# Minibinder substitutions against a four helix bundle protein

The target is a four helix bundle protein from Candidatus Marinimicrobia.

Target sequence: MAFASKFEELTIWQDARLIVNLIYKETSKLSDFNFTNQIQRAAISIMNNIAEGFDRNNQRGFKYFLRIAKASAAEVKSMSYIAEDLQYLPKEKSESLRVILDELARKIGSLVRSIR

Starting binder: NEEEEDNNLERRLIKILEAMEELMKEMRKFYDDPEERKIVSKVFLKFMIKARDAVRADPDMDDEEFEKLVEEAKEDAKKELKEEIEKYRKKKQ

Computed backbone of the complex, before any changes:
Amino acid sequence: MAFASKFEELTIWQDARLIVNLIYKETSKLSDFNFTNQIQRAAISIMNNIAEGFDRNNQRGFKYFLRIAKASAAEVKSMSYIAEDLQYLPKEKSESLRVILDELARKIGSLVRSIR
Amino acid sequence: NEEEEDNNLERRLIKILEAMEELMKEMRKFYDDPEERKIVSKVFLKFMIKARDAVRADPDMDDEEFEKLVEEAKEDAKKELKEEIEKYRKKKQ
């Protein structure tokens, strides 16, 4: 992170983008439109808050948006459990998604703690 | 302070996850019927929206007040679930 010059270079942003792509791929065919809309919006929120925080170009602003991104990651994780139970997502995909989300949240937390 | 803000967020997210797990235990009873699954999805989504709003609302809210909001959202969801399932089942009869 110390040597990133734009948000696209941040591994947390790249991870969030992959999560967004996975969510859209797995949910775009579902007929439960309200659920689909909300999980997609939550996933996009991760990616966009990382980018907006970085572009604020100040440490307090970056931390603020990173915390929102972390909360959005938790929201997607929570929704993945019910998505699995309702058979919107295969168990393998839901479990893989949660592993990626947990790692992303940990990386975000580490970055927040490293910013002075 | 910023360290306390990080710890507060983590505690809030944990409380939401715990409440969600309890709600899901009640919801599992209704997974066999596709129409009851629609009710489950609707109720779960309402719970998650309330929880999200609570996380984002007042950063100065103390832990007891936050826990009360999440507990109320969970109990509201359990009540709505029971009522909507009963309505559907009466219509089905």

All structures and binding effects here are model predictions, and experiments might show something different.

## The helix ends and the nonpolar middle

The first design combined E2→W and R52→N in the binder. E2, at the start of helix 1, had a salt bridge with target K63, while R52 in helix 2 hydrogen-bonded to target Q38 and paired with E75. The variant showed a large loss in predicted affinity against the starting binder, which remained the current lead. No reliable pose emerged. Both substitutions removed a charge pair, but their effects could not be separated.

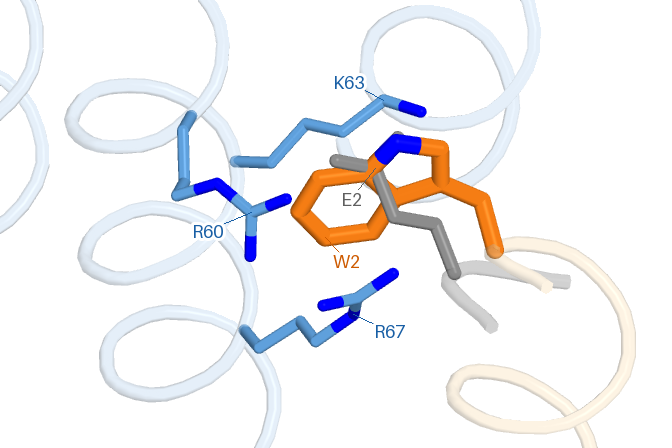
E2→W near target R60, K63 and R67, with the old side chain gray, the new one orange and the target's residues blue. Throughout, dashed lines are the polar contacts of just the one model drawn; the discussion ignores those that don't recur across predictions.

L17→G removed a helix 1 side chain that only grazed target S78. It left the binder's modelled hold about as it was, and was not kept. Glycine made no consistent contact, which suggests that the leucine had contributed little at the interface.

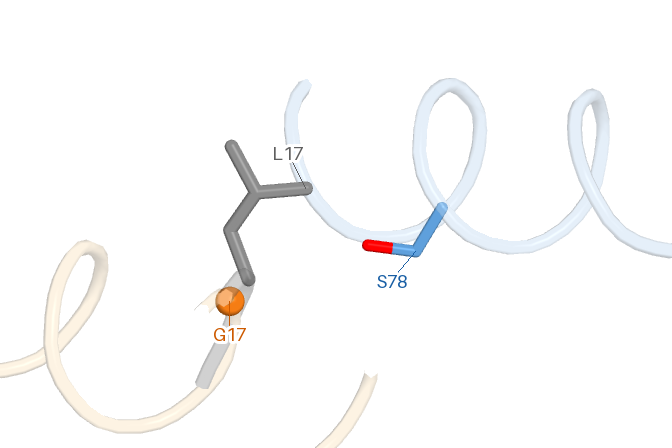
L17→G beside target S78.

Next came L13→I with Y31→R. L13 in helix 1 lay against target A71 and A74, and Y31, in the following loop, hydrogen-bonded to target D85 and rested on L86. Compared with the current lead, the pair produced much looser predicted binding and no dependable pose. Isoleucine may have fitted the flat alanine patch poorly, or arginine may have been a poor stand-in for the ring.

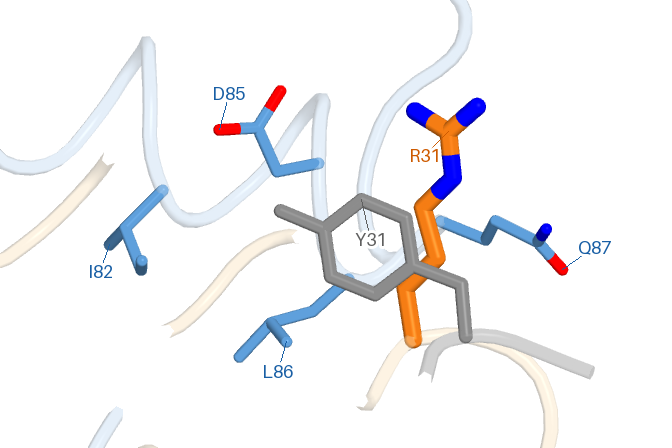
Y31→R near target I82, D85, L86 and Q87.

L45→A shortened a helix 2 residue that sat against target N34, F35 and Q38. Predicted affinity fell sharply, and the binder could not be placed with confidence. A methyl group was probably too small to cover this patch.

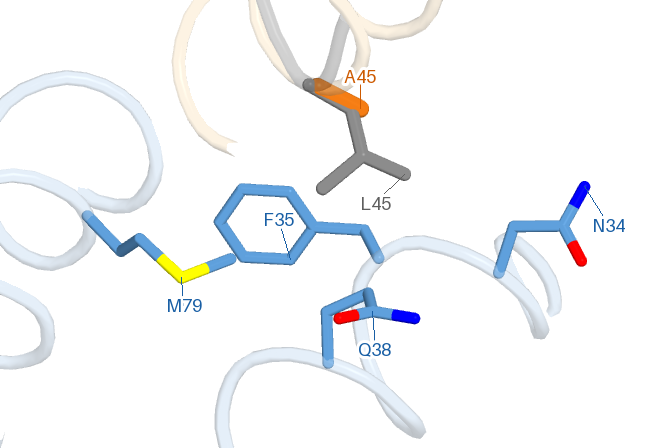
L45→A, overlaid on the earlier design's pose, with target N34, F35, Q38 and M79.

M27→W put a large ring in helix 1, where methionine had just brushed target I82. It left the computed hold far looser, with no trustworthy pose. The indole may have crowded either the target or the binder's own helices.

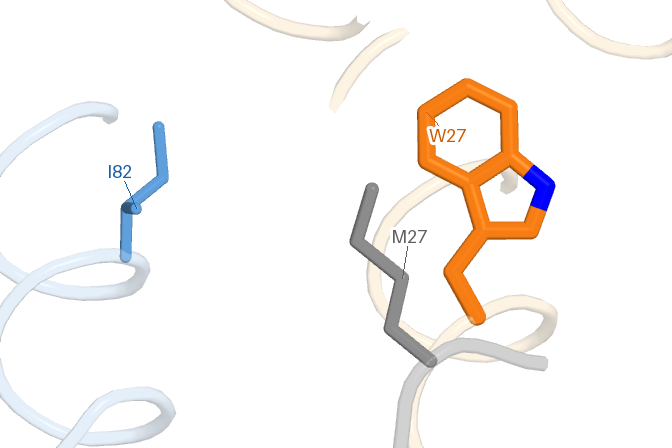
M27→W beside target I82.

I49→L and K91→E were tested together. I49 in helix 2 lightly touched target Q38, and K91 in helix 3 had no lasting target contact. The pair produced tighter predicted binding and became the current lead. Neither position changed its contacts, although binder V40 now met target L86. That did not clearly explain the gain, and neither substitution could be credited alone.

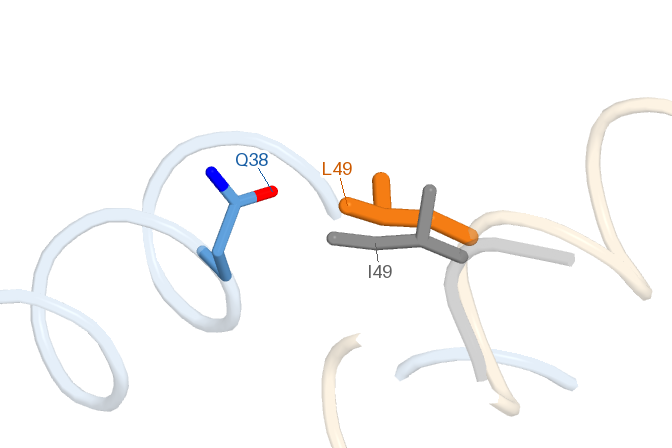
I49→L beside target Q38.

## Around target Y81 and I82

M20→F replaced a helix 1 methionine lying on target S78 and Y81. The variant suffered a large loss in predicted affinity. F20 contacted target S78 and I82, and binder F44 reached target F35, but binder M24 came off target Y81 and I82. In this background, the rigid ring apparently displaced its neighbor.

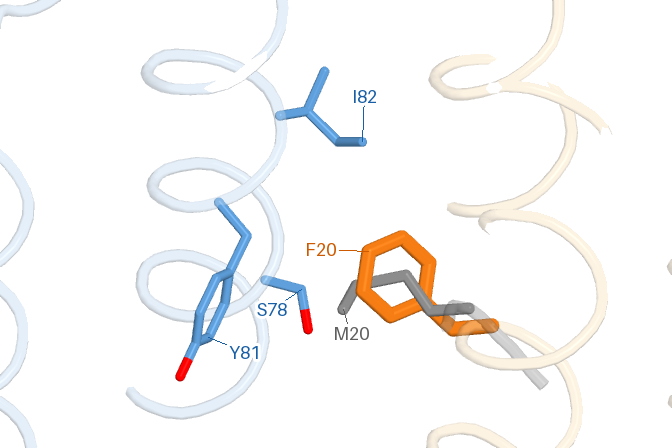
M20→F with target S78, Y81 and I82.

M24→R changed that neighbor, which in the current lead rested on target Y81 and I82. It tightened the modelled hold and was carried forward. Arginine kept those contacts and added a salt bridge to target D85, while binder F44 picked up target F35. Its long carbon stem probably did the methionine's job while its charged tip reached the acid.

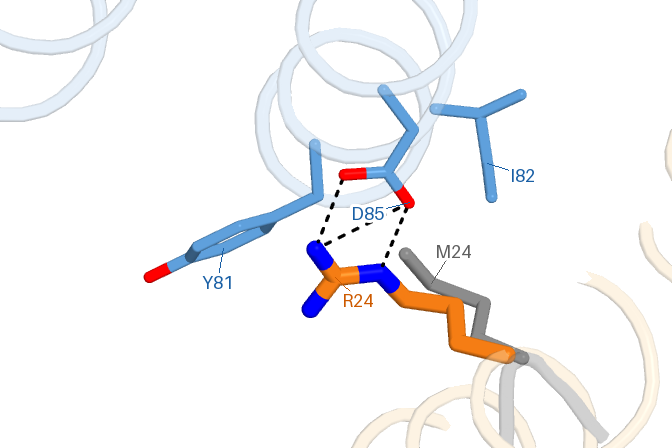
M24→R with target Y81, I82 and D85.

## Helix 2 and the patch around target F35

L45→I reshaped the side chain facing target N34, F35 and Q38 without changing its size. This produced tighter predicted binding and joined the current lead. I45 kept target F35 and Q38 but let go of N34. With no new contact to explain the gain, a better fit of the β-branched shape was only a plausible guess.

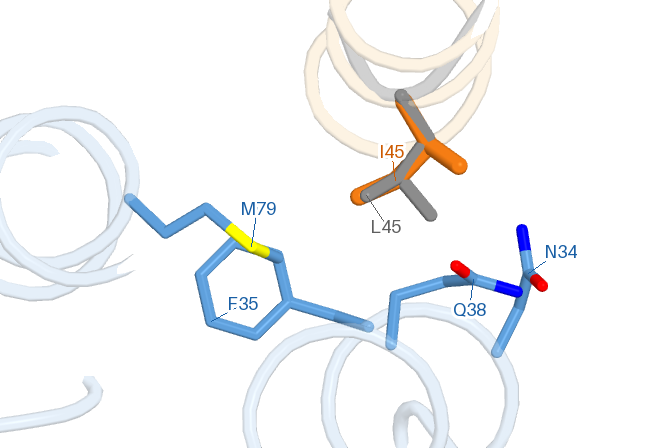
L45→I with target N34, F35, Q38 and M79.

Another design paired N7→I with S41→A. N7 in helix 1 had no persistent target contact, whereas S41 in helix 2 hydrogen-bonded to target D32. Predicted affinity dropped. I7 stayed off the target, and A41 merely skimmed target D32, L86 and Y88. Losing the hydroxyl was the likelier cause, though it was not tested alone.

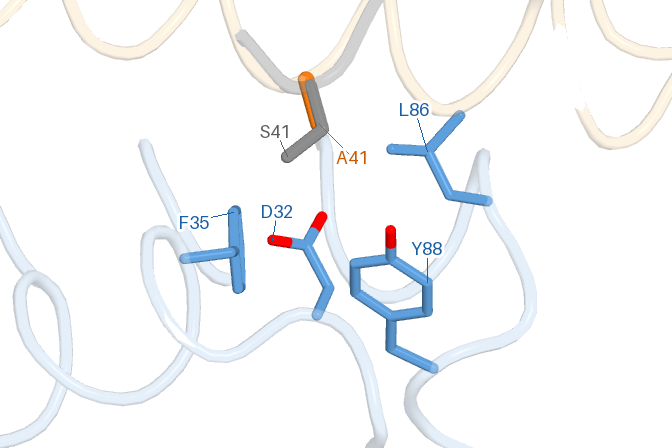
S41→A with target D32, F35, L86 and Y88.

N7→I was then combined with I45→F, replacing the isoleucine on target F35 and Q38. The pair left the computed hold much looser. I7 again made no steady contact, and F45 retained only target Q38. Binder S41 and F44 gained target F35 and S78, respectively, while binder V40 lost target L86. This rearrangement suggested that the ring was too bulky, although N7→I could have contributed.

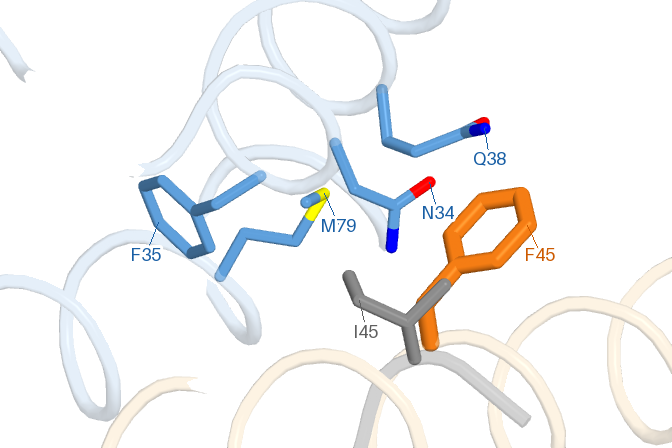
I45→F with target N34, F35, Q38 and M79.

M48→H changed a helix 2 residue that had started out against target E75 and S78. It produced roughly equivalent predicted binding and was not adopted. H48 lay on target E75 and M79, binder L17 settled against target S78, and binder R56 paired with target E75. This partly polar spot seemed able to accommodate a small polar ring.

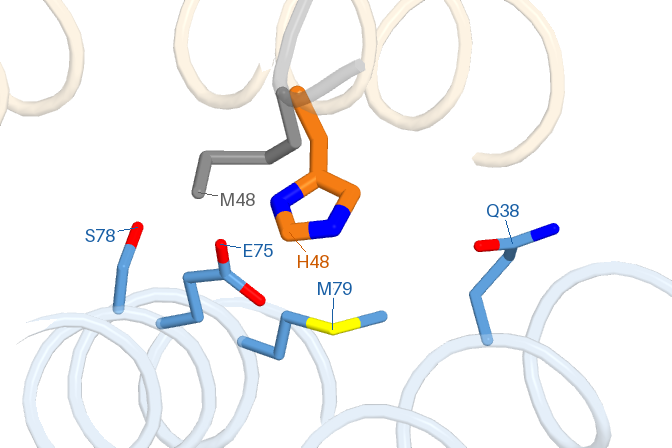
M48→H with target Q38, E75, S78 and M79.

## Contacts from target L86 to R67

R37→W replaced an arginine early in helix 2 that leaned on target L86. The variant showed a large loss in predicted affinity and gave no credible pose. Although leucine is a hydrophobic partner, this site may have needed a flexible chain with a tip that could stay in water.

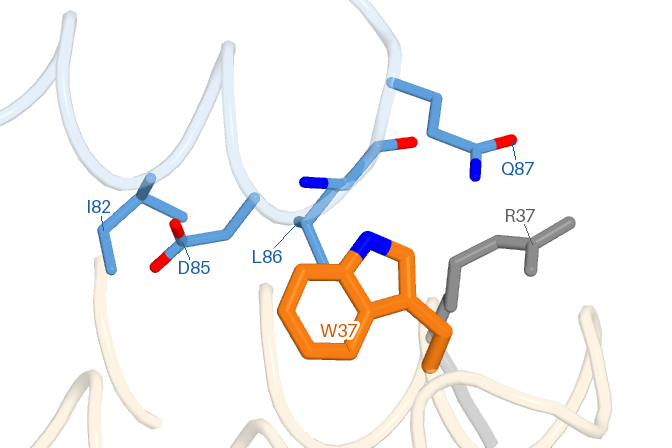
R37→W, overlaid on the earlier design's pose, with target I82, D85, L86 and Q87.

R24→M reverted the arginine that touched target Y81 and I82 and paired with D85. It loosened the modelled hold, so R24 stayed. Methionine kept the packing but could not make the salt bridge, supporting the idea that the charge pair was arginine's advantage.

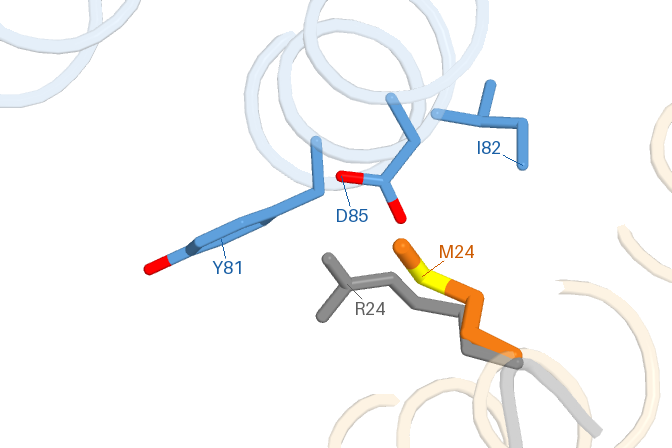
R24→M with target Y81, I82 and D85.

M20→F was next combined with M48→Y, replacing the methionines by target S78 and Y81 and by target E75, respectively. Together they produced looser predicted binding. The pose shifted, with Y48 hydrogen-bonding to target E75 and F20 losing steady contact. Binder R28, L49 and R52 gained contacts, but binder E2, E5 and L9 lost theirs with target K63 and R67. The added bulk may have levered the start of helix 1 away.

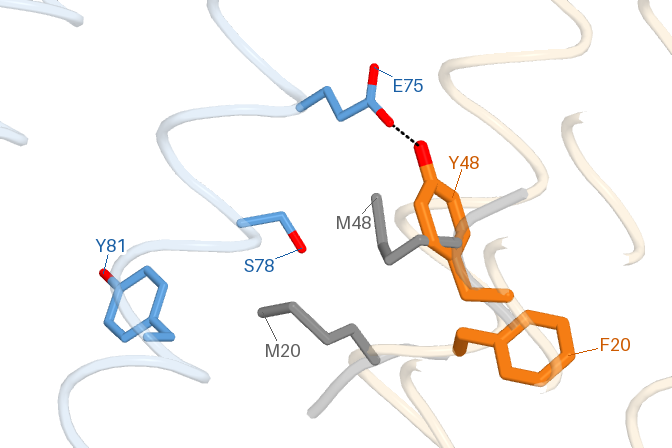
M48→Y and M20→F with target E75, S78 and Y81.

V55→I enlarged a helix 2 residue that only just reached target A71. Predicted affinity was about level, and valine was retained. Isoleucine made the same marginal contact, so the extra carbon apparently found little to cover.

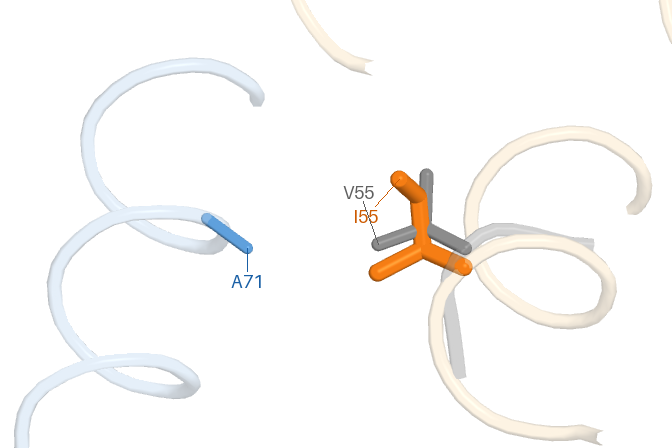
V55→I beside target A71.

L9→E put an acid in helix 1, where leucine had lain along target R67. It left the computed hold looser. E9 formed no stable contact, binder E10 lost its salt bridge to target K70, and binder L13 left target A71 and A74. New contacts farther along, from binder K38, V40 and S41, evidently did not compensate. Leucine had probably steadied this end by packing against the arginine's carbon stem.

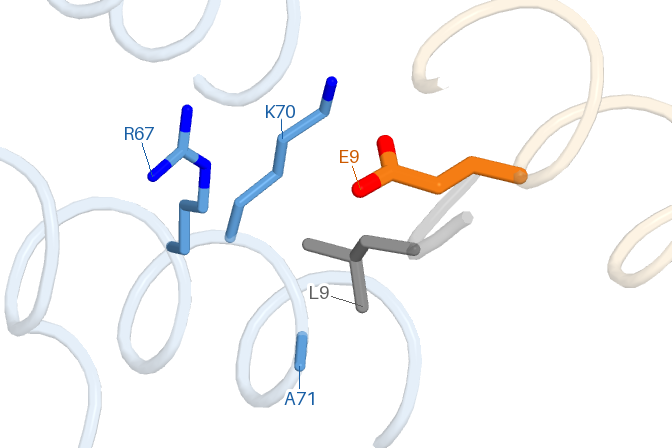
L9→E with target R67, K70 and A71.

## The pockets at target S78 and F35

M20→F was tried alone on the current lead, which now carried R24 and I45, again replacing the methionine on target S78 and Y81. It produced tighter predicted binding and was kept. F20 covered target S78, Y81 and I82, while binder R24 gave up target I82 but held Y81 and D85.

The same substitution had been very costly with M24 and L45. Perhaps arginine, anchored by its salt bridge, could yield space without leaving the target, although I45 may also have mattered. The result also implicated Y48, alone or together with F20, in that pair's predicted loss.

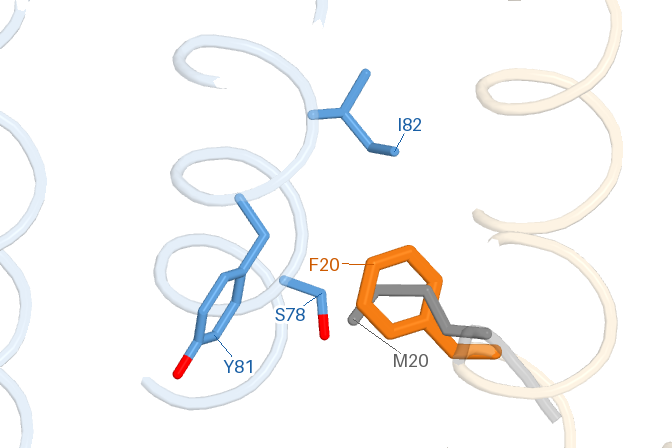
M20→F with target S78, Y81 and I82.

I45→F, now on its own, replaced the isoleucine against target F35 and Q38. Predicted affinity fell steeply, and I45 stayed. F45 touched target F35, Q38 and M79, and binder M27 gained target I82, but binder F44 lost target F35 and binder R56 lost its hydrogen bond to target S72. As with the earlier F45 design, excess bulk probably disturbed the neighboring contacts.

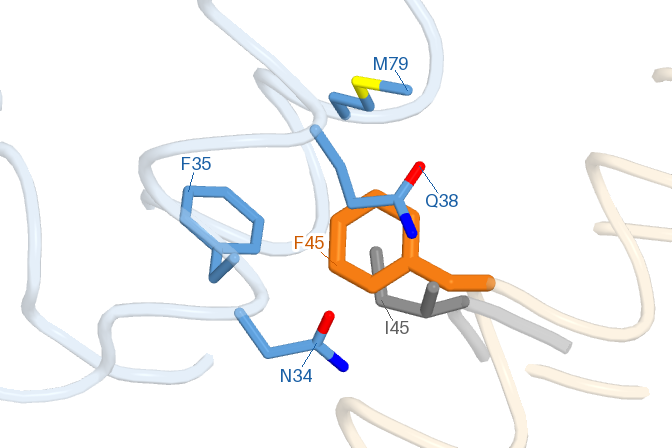
I45→F with target N34, F35, Q38 and M79.

## The interface as a whole

The best design carried M20→F, M24→R, L45→I, I49→L and K91→E. It had a confidently modelled interface and far stronger predicted binding than the starting binder.

Final binder: NEEEEDNNLERRLIKILEAFEELRKEMRKFYDDPEERKIVSKVFIKFMLKARDAVRADPDMDDEEFEKLVEEAKEDAKKELKEEIEKYRKEKQ

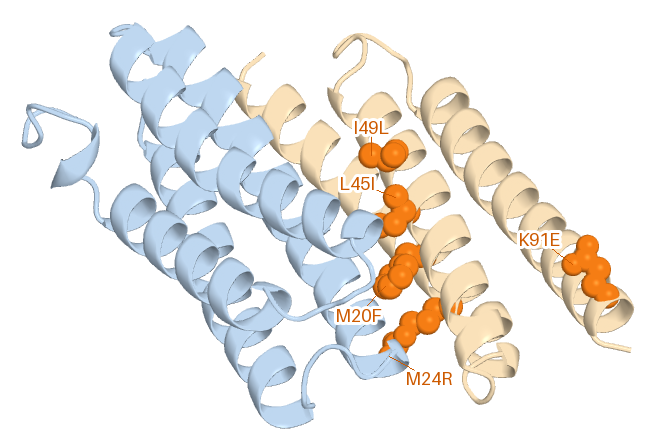
The final complex, with the target pale blue, the binder pale orange and side chains that differ from the start as orange spheres.

The predictions favored a closely fitted nonpolar center. Binder position 45 needed a medium aliphatic side chain against target F35 and Q38, with isoleucine ahead of leucine. Binder F44 covered target F35, M79 and I82. Position 24 preferred arginine, which could both lie on target Y81 and pair with D85, and phenylalanine at 20 helped only once R24 and I45 were present. Position 48 accepted methionine or histidine, while 17 and 55 tolerated the substitutions tried.

Around that center, the favored design kept binder L9 and L13 against target R67, A71 and A74, with binder acids E2, E5, D6 and E10 facing target K63, R67 and K70. Binder Y31 and R37 covered target L86, and binder S41, R52 and R56 made polar contacts with target D32, E75 and S72, respectively. Several of these were never tested alone, so their individual value remained uncertain.

The predictions argued against alanine or phenylalanine at binder position 45, tryptophan at 27 or 37, glutamate at 9, and tyrosine at 48 alongside F20.